# A nanobody against a Rhizobium DUF982 protein

The surface covered by this nanobody was mostly helical, a mix of hydrophobic and polar side chains bordered by loops. It belonged to a DUF982 domain-containing protein from Rhizobium, and the sequence used may be just one domain of that protein.

Target sequence: MPELSPVPIKEISAQIHGVGGYKTVHTVADLAGILMSNNWPKKAGDPFFQRAIAACLTALEVQGQGEKARKAFVDAARKAGITVLPDDAVRH

Starting nanobody (VHH): QVQLQESGGGLVQPGGSLRLSCAASGTDVSSSAMGWYRQAPGKERELVASILGDNYTRYAESVEGRFTISRDNVKNTLYLQMNSLKPEDTAMYYCRDITKGSWGQGTQVTVSS

Here is the predicted structure of the unmutated complex.
């Protein structure tokens, strides 16, 4: 059977590998992968992380709402001290 | 290539229990969002339970408190423990690698007197 496509989002690069260590992604599936990775600093007890996970799951379930998941991811990354581009650069 | 094989379905009386298993290959259940879905005749397929990361689980309201999703990373297997089964739980149950969008073939669960 053909597999369903991941939900697309506006491009985002997250600094999860140290200085200059960005990972660039284009789908909600990839956002979920970053959230689940060992590079994500704190998961338990963080409501921003929980909301990001929930938003990613919802987007995959409905095959839509990718920008809501992206927004929740950005909020979680900022709370976790992870720089995200272009979002953090564009604010200024 | 992701391959997902469900097992453990069957006929059970109301109030009974079943445990579904989903053996995975071509993917790592520990690094993917995984879930169980179900589809009753004439209805849309619906999410039953999902798991992401180290115990970030989510349940449909209709099964919360009765069903438990879990995984065994050594066996690369996803589970659904179903307790206090009701006739409305009757459906084909599907394992899904949500991150990659892959589906299993399904296993039938029938709850009937």
């Amino acid at each position: 059977m053909p597999e369903l496509s991941p939900v697309p989002i506006k491009e985002i690069s997250a600094q999860i590998h140290g200085v200059g260590g960005y990972k660039t992604v284009h789908t909600v599936a990839d956002l979920a992968g970053i959230l689940m990775s060992n590079n994500w600093p704190k998961k338990a007890g963080d409501p921003f992380f929980q909301r990001a996970i929930a938003a990613c799951l919802t987007a995959l379930e409905v095959q839509g709402q990718g920008e809501k998941a992206r927004k929740a991811f950005v909020d979680a990354a900022r709370k976790a001290g992870i720089t995200v581009l272009p979002d953090d650069a564009v604010r200024h | 290539q992701v391959q997902l094989q469900e097992s453990g379905g069957g006929l059970v009386q109301p109030g009974g229990s079943l445990r579904l298993s989903c053996a995975a290959s071509g993917t790592d259940v520990s690094s993917s969002a995984m879930g169980w879905y179900r589809q009753a005749p004439g209805k849309e397929r619906e999410l039953v339970a999902s798991i992401l990361g180290d115990n970030y689980t989510r349940y449909a309201e209709s099964v919360e408190g009765r069903f438990t999703i879990s995984r065994d990373n050594v066996k690369n297997t996803l589970y659904l423990q179903m307790n206090s089964l009701k006739p409305e739980d009757t459906a084909m149950y599907y394992c899904r690698d949500i991150t990659k969008g892959s589906w299993g073939q399904g296993t039938q669960v029938t709850v009937s007197s």

All structures and binding outcomes described here came from computational prediction, not from experiment. Residues are numbered sequentially along each chain, without an antibody numbering scheme. Each candidate carried one swap in the binder and was compared with the parent sequence, the best design up to that point. The starting nanobody had no reliably modelled position on the target.

## The CDR3 and CDR2 loops

The p.Gly101Asn candidate, changed in CDR3, ranked about level with the parent sequence and was not kept. The swap gave a flexible position a polar side chain, but neither version docked convincingly, so there were no contacts to compare.

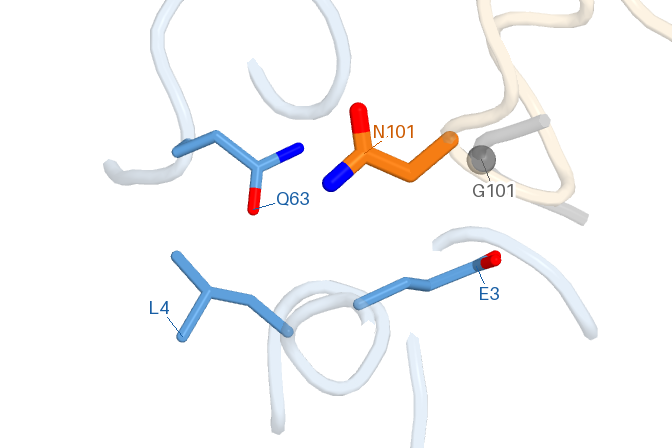
The p.Gly101Asn swap near target Glu3, Leu4 and Gln63, with the old side chain in gray, the new one in orange and target residues in blue. Each close-up shows one of several predicted models, with close polar atoms joined by dashes; only those that persist from model to model count as bonds in the text.

In CDR2, p.Tyr56Lys gave a poorer predicted binder and was dropped. An aromatic ring became a flexible, charged chain, but with both placements uncertain, no particular contact could be blamed.

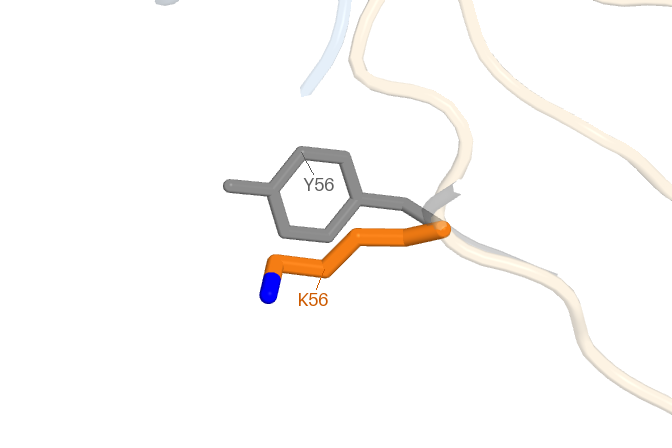
The p.Tyr56Lys swap, with the old binder laid onto the new pose and no target residue near enough to draw.

The CDR3 swap p.Ile98Leu ranked better, and this candidate became the parent sequence. The binder now had a credible placement, with Leu98 grazing target Leu57, Leu60 and Glu61. Leucine branches farther from the backbone than isoleucine, which may have eased the loop's fit against the helix, although such light contacts hardly explained the gain.

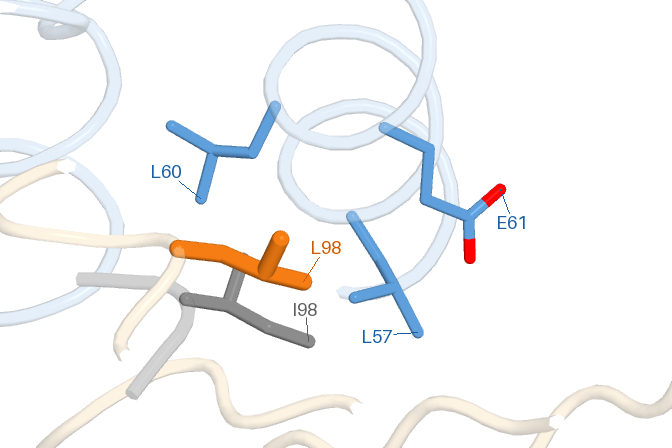
The p.Ile98Leu swap beside target Leu57, Leu60 and Glu61.

## The helical face around target Ile53 and Leu57

With p.Ala33Ser in CDR1, the candidate ranked far worse and was discarded. Binder Ala33 had rested lightly against target Leu57 and Leu60, whereas the serine version could not be placed reliably. A hydroxyl was probably costly among leucines, which offer it no side-chain hydrogen bonds.

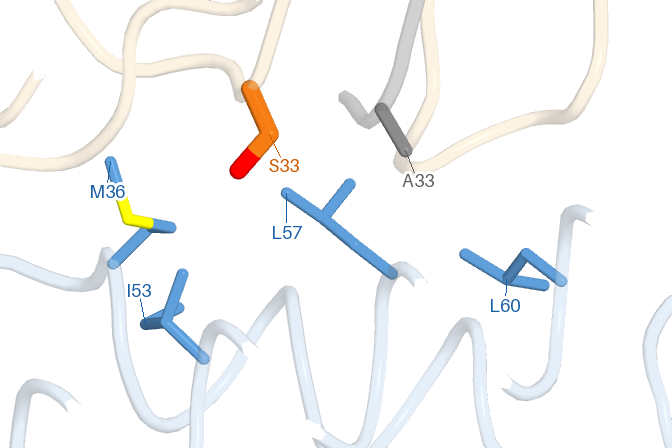
The p.Ala33Ser swap with target Met36, Ile53, Leu57 and Leu60.

Tried on the parent sequence containing Leu98, p.Tyr56Lys made a much poorer predicted binder and was again rejected. Here the tyrosine had lain against target Phe49, Gln50 and Ile53, and with lysine the docking became uncertain. That largely hydrophobic patch seemed to suit a broad ring better than a narrow chain ending in a charge.

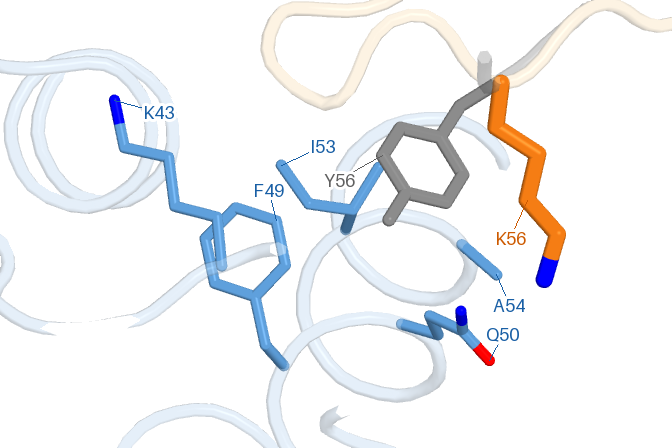
The p.Tyr56Lys variant laid onto the earlier pose, with target Lys43, Phe49, Gln50, Ile53 and Ala54.

The CDR2 swap p.Arg58Lys left the ranking essentially unchanged, so arginine stayed. Both side chains formed a hydrogen bond to target Thr58 and a salt bridge with target Glu61, and lysine also leaned on Leu57 and Glu61. Elsewhere, binder Tyr37 gained a hydrogen bond to the Glu61 backbone and binder Leu98 settled against that residue, with no net benefit. Either long, positive side chain appeared able to serve here.

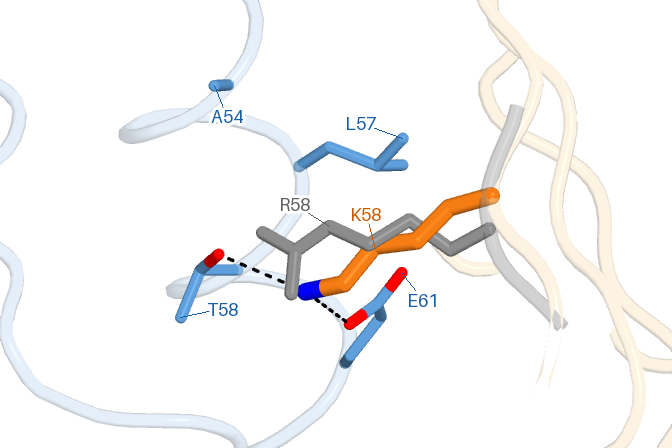
The p.Arg58Lys swap with target Ala54, Leu57, Thr58 and Glu61.

Also in CDR2, p.Leu52Pro ranked far below the parent sequence and was set aside. Binder Leu52 had nestled among target Ala32, Met36, Ile53 and Leu57, and the proline candidate had no dependable placement. Proline reaches less far and constrains the backbone, so it may have both vacated this hydrophobic patch and distorted the loop.

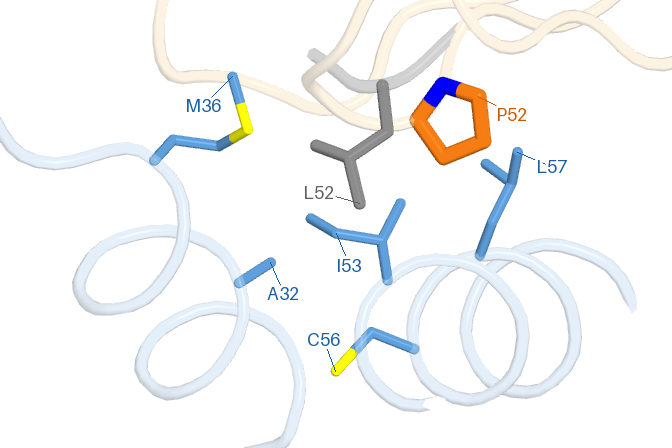
The p.Leu52Pro variant laid onto the earlier pose, with target Ala32, Met36, Ile53, Cys56 and Leu57.

## CDR1 and the rim of the interface

A better predicted binder came from p.Val29Leu in CDR1, and it took over as the parent sequence. Neither valine nor leucine made lasting contact with the target, though framework residue Tyr37 gained a hydrogen bond to the backbone of target Glu61. That bond had also appeared with p.Arg58Lys without improving the ranking, so it was an incomplete explanation. The larger side chain may have acted indirectly, by adjusting how CDR1 sat on the nanobody.

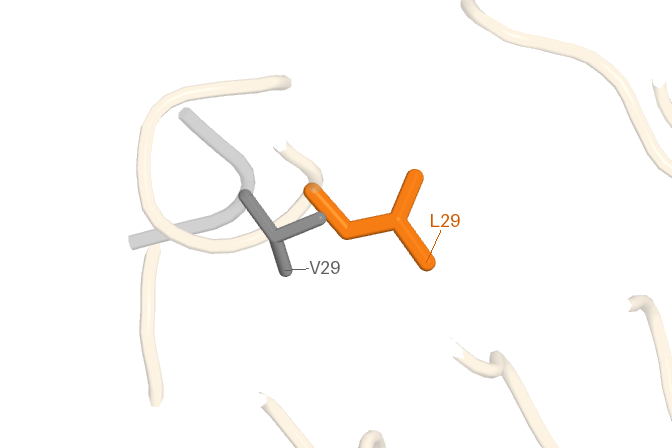
The p.Val29Leu swap, with no target residue close enough to be drawn.

## Target Glu61 and the neighbouring helical surface

The p.Ser50Gly candidate, altered in CDR2, ranked worse and went no further. Binder Ser50 had fitted against target Leu57 and Glu61 while hydrogen-bonding to the glutamate. Glycine left no well-defined complex, plausibly because it removed the hydroxyl and loosened the backbone.

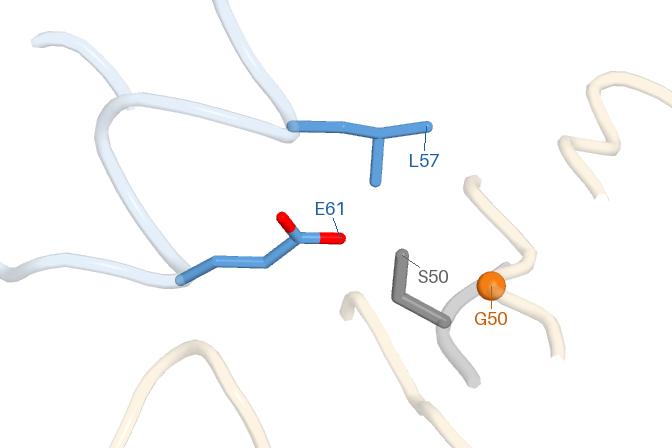
The p.Ser50Gly swap beside target Leu57 and Glu61.

Enlarging the CDR2 ring through p.Tyr56Trp produced neither a better nor a poorer predicted binder, and tyrosine was retained. Tryptophan kept the packing with target Phe49 and Ile53 but lost that with Met36, while binder Thr99 came to rest on target Ala29. Taken with the lysine results, this suggested that an aromatic face mattered here and extra size added little.

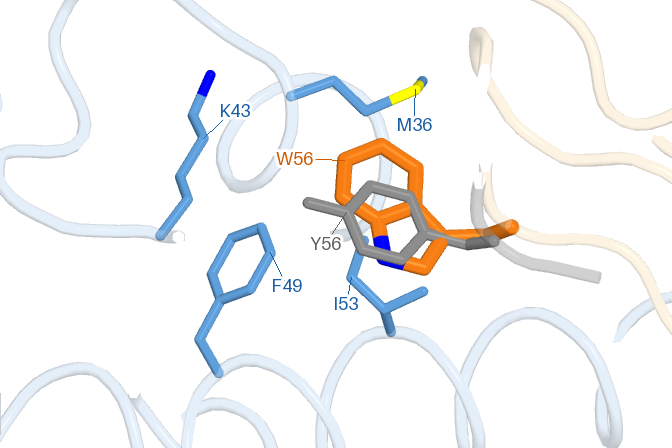
The p.Tyr56Trp swap with target Met36, Lys43, Phe49 and Ile53.

At the base of CDR3, p.Arg96Lys ranked much the same as the parent sequence and was not adopted. Arginine had only brushed target Glu61 and Gln63, and lysine brushed Gln63 alone. The swap preserved the charge at a peripheral position, which probably accounted for the lack of effect.

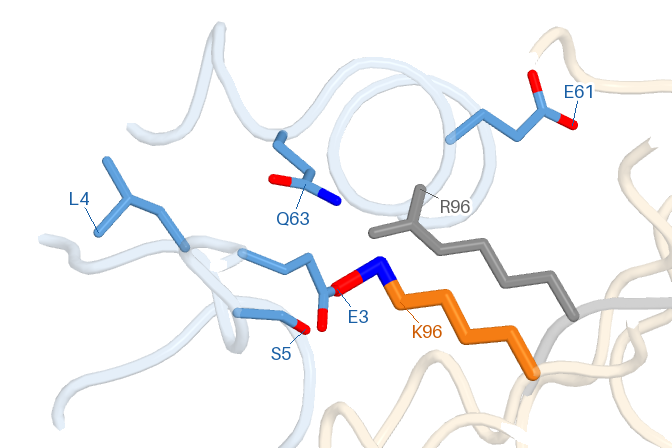
The p.Arg96Lys swap with target Glu3, Leu4, Ser5, Glu61 and Gln63.

The p.Arg58Ser candidate was a poorer predicted binder, so CDR2 kept its arginine. In this parent sequence, binder Arg58 had stretched across target Leu57 and hydrogen-bonded to Thr58 and the Ala54 backbone. Serine lost those bonds and made only glancing contact with target Leu57 and Glu61. Since lysine had been tolerated, the position seemed to need reach and probably positive charge.

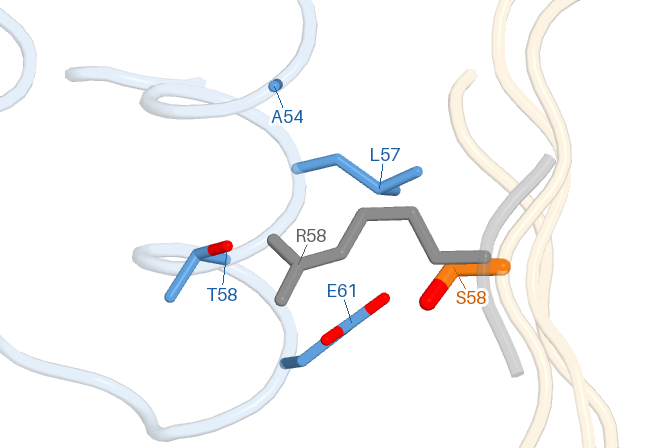
The p.Arg58Ser swap with target Ala54, Leu57, Thr58 and Glu61.

Returning to binder position 50, p.Ser50Val ranked far worse and was rejected. The serine's hydrogen bond to target Glu61 and its packing with Leu57 gave way to an uncertain placement. Valine is branched and has no side-chain donor, so it may have crowded the glutamate while leaving it without this partner.

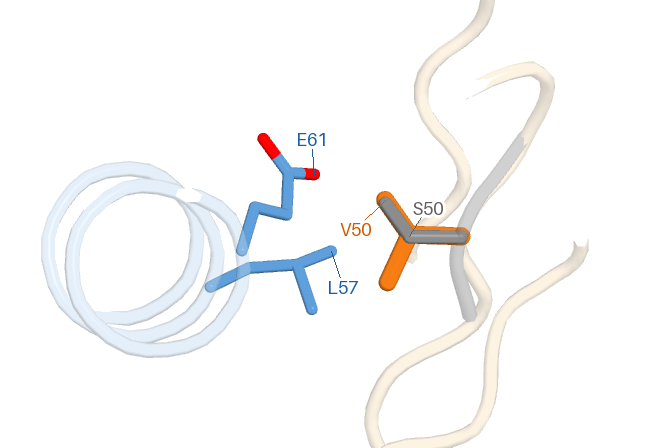
The p.Ser50Val variant laid onto the earlier pose, with target Leu57 and Glu61.

The CDR2 swap p.Gly53Ser yielded a much poorer predicted binder and was not carried forward. Binder Gly53 had only skimmed target Met36, yet the serine candidate could not be docked with confidence. So slight a contact did not explain the loss; the loop may have needed a backbone shape that favors glycine, or lacked room for a side chain.

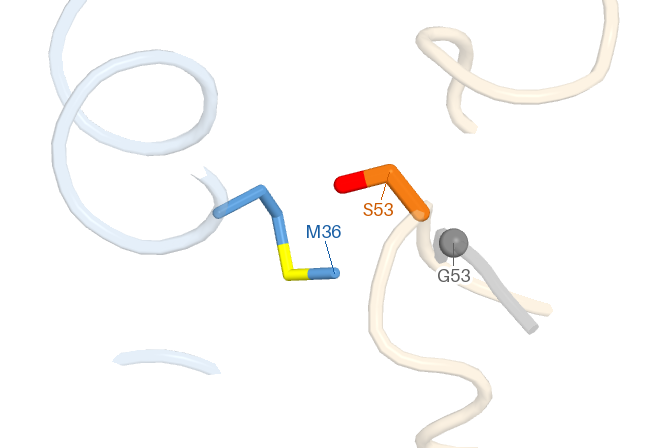
The p.Gly53Ser variant laid onto the earlier pose, with target Met36.

## The target's loops and the adjoining helices

On the parent sequence carrying Leu29 and Leu98, p.Gly101Asn ranked better and was adopted. Glycine had made only a faint contact with target Leu4, whereas asparagine lay against target Gln63, a reasonable polar neighbour for an amide. The same swap had made no difference to the starting nanobody, which suggested that this CDR3 contact helped only once the rest of the binder was seated.

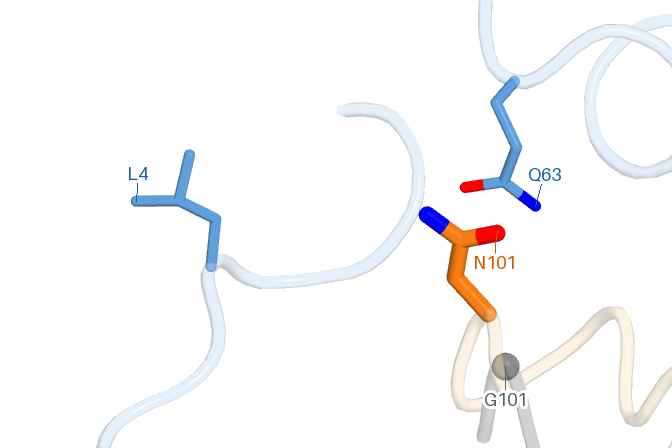
The p.Gly101Asn swap with target Leu4 and Gln63.

With p.Ser50Arg in CDR2, the ranking was far worse, and serine stayed. Arginine still pressed against target Leu57 and Glu61 and replaced the hydrogen bond with a salt bridge to Glu61, while binder Tyr56 gained a hydrogen bond to target Gln50. These seemingly favorable contacts did not account for the drop. Together with glycine and valine, the result pointed to a tight site that suited a small hydrogen-bonding side chain.

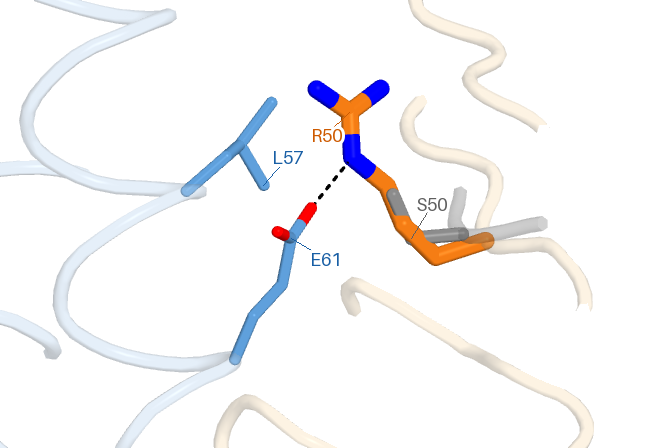
The p.Ser50Arg swap beside target Leu57 and Glu61.

In CDR3, p.Thr99Asn gave a better predicted binder and became the parent sequence. Threonine had been loosely in touch with target Pro6 and Ala29; asparagine packed against Ala29 and made a backbone hydrogen bond with target Ser5. Removing threonine's branch next to the backbone may have let the loop approach the target's N-terminal segment more closely.

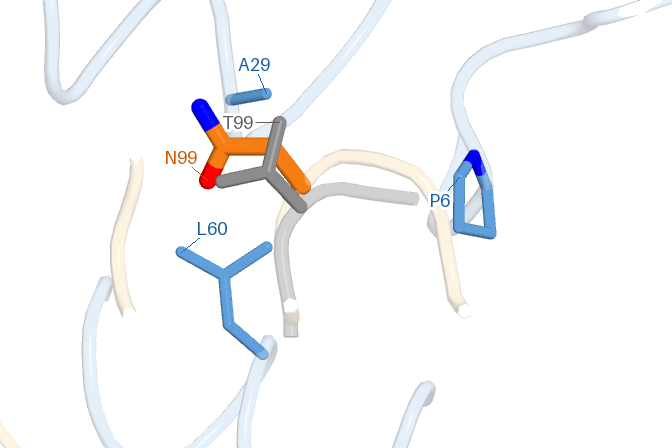
The p.Thr99Asn swap with target Pro6, Ala29 and Leu60.

## The assembled interface

The best design combined p.Val29Leu, p.Ile98Leu, p.Thr99Asn and p.Gly101Asn. It ranked far better than the starting nanobody, although its predicted interface was only moderately confident.

Final sequence: QVQLQESGGGLVQPGGSLRLSCAASGTDLSSSAMGWYRQAPGKERELVASILGDNYTRYAESVEGRFTISRDNVKNTLYLQMNSLKPEDTAMYYCRDLNKNSWGQGTQVTVSS

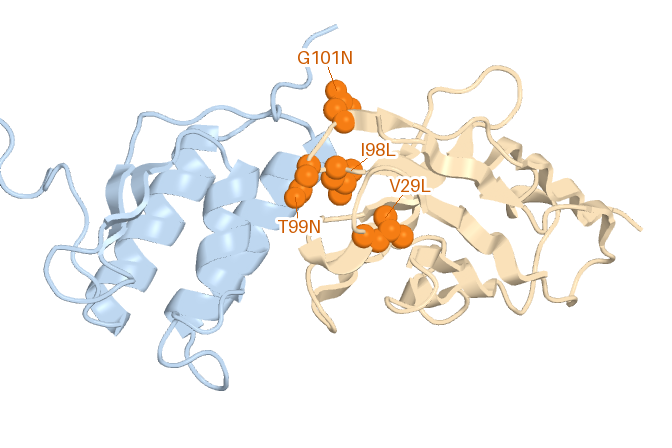
The whole final complex, with the target in pale blue, the binder in pale orange and side chains that differ from the start as orange spheres.

## What the target wanted from a binder

The predictions favored hydrophobic cover for the helical face. Binder Leu52 lay on target Ala32, Ile53 and Leu57, and an aromatic residue at binder position 56 covered target Phe49 and Ile53, with tyrosine also reaching Met36.

Target Glu61 was the polar hub, met by binder Tyr37, Leu47, Ser50, Arg58 and Leu98. The modelled preference was for a small hydroxyl at binder position 50 and a long, positive side chain at 58, arginine or lysine, that could also reach target Thr58.

In CDR3, the predictions favored Leu98 against target Leu60 and Glu61, with a backbone hydrogen bond to Gln63. They also favored Asn99 at target Ser5 and Ala29, and Asn101 against target Pro6 and Gln63. Binder Leu29 helped without steady contact of its own.

The computed results argued against serine in place of binder Ala33, Gly53 or Arg58, proline at 52, lysine at 56, and glycine, valine or arginine at 50. At that last position, even a new salt bridge came with a much poorer predicted binder.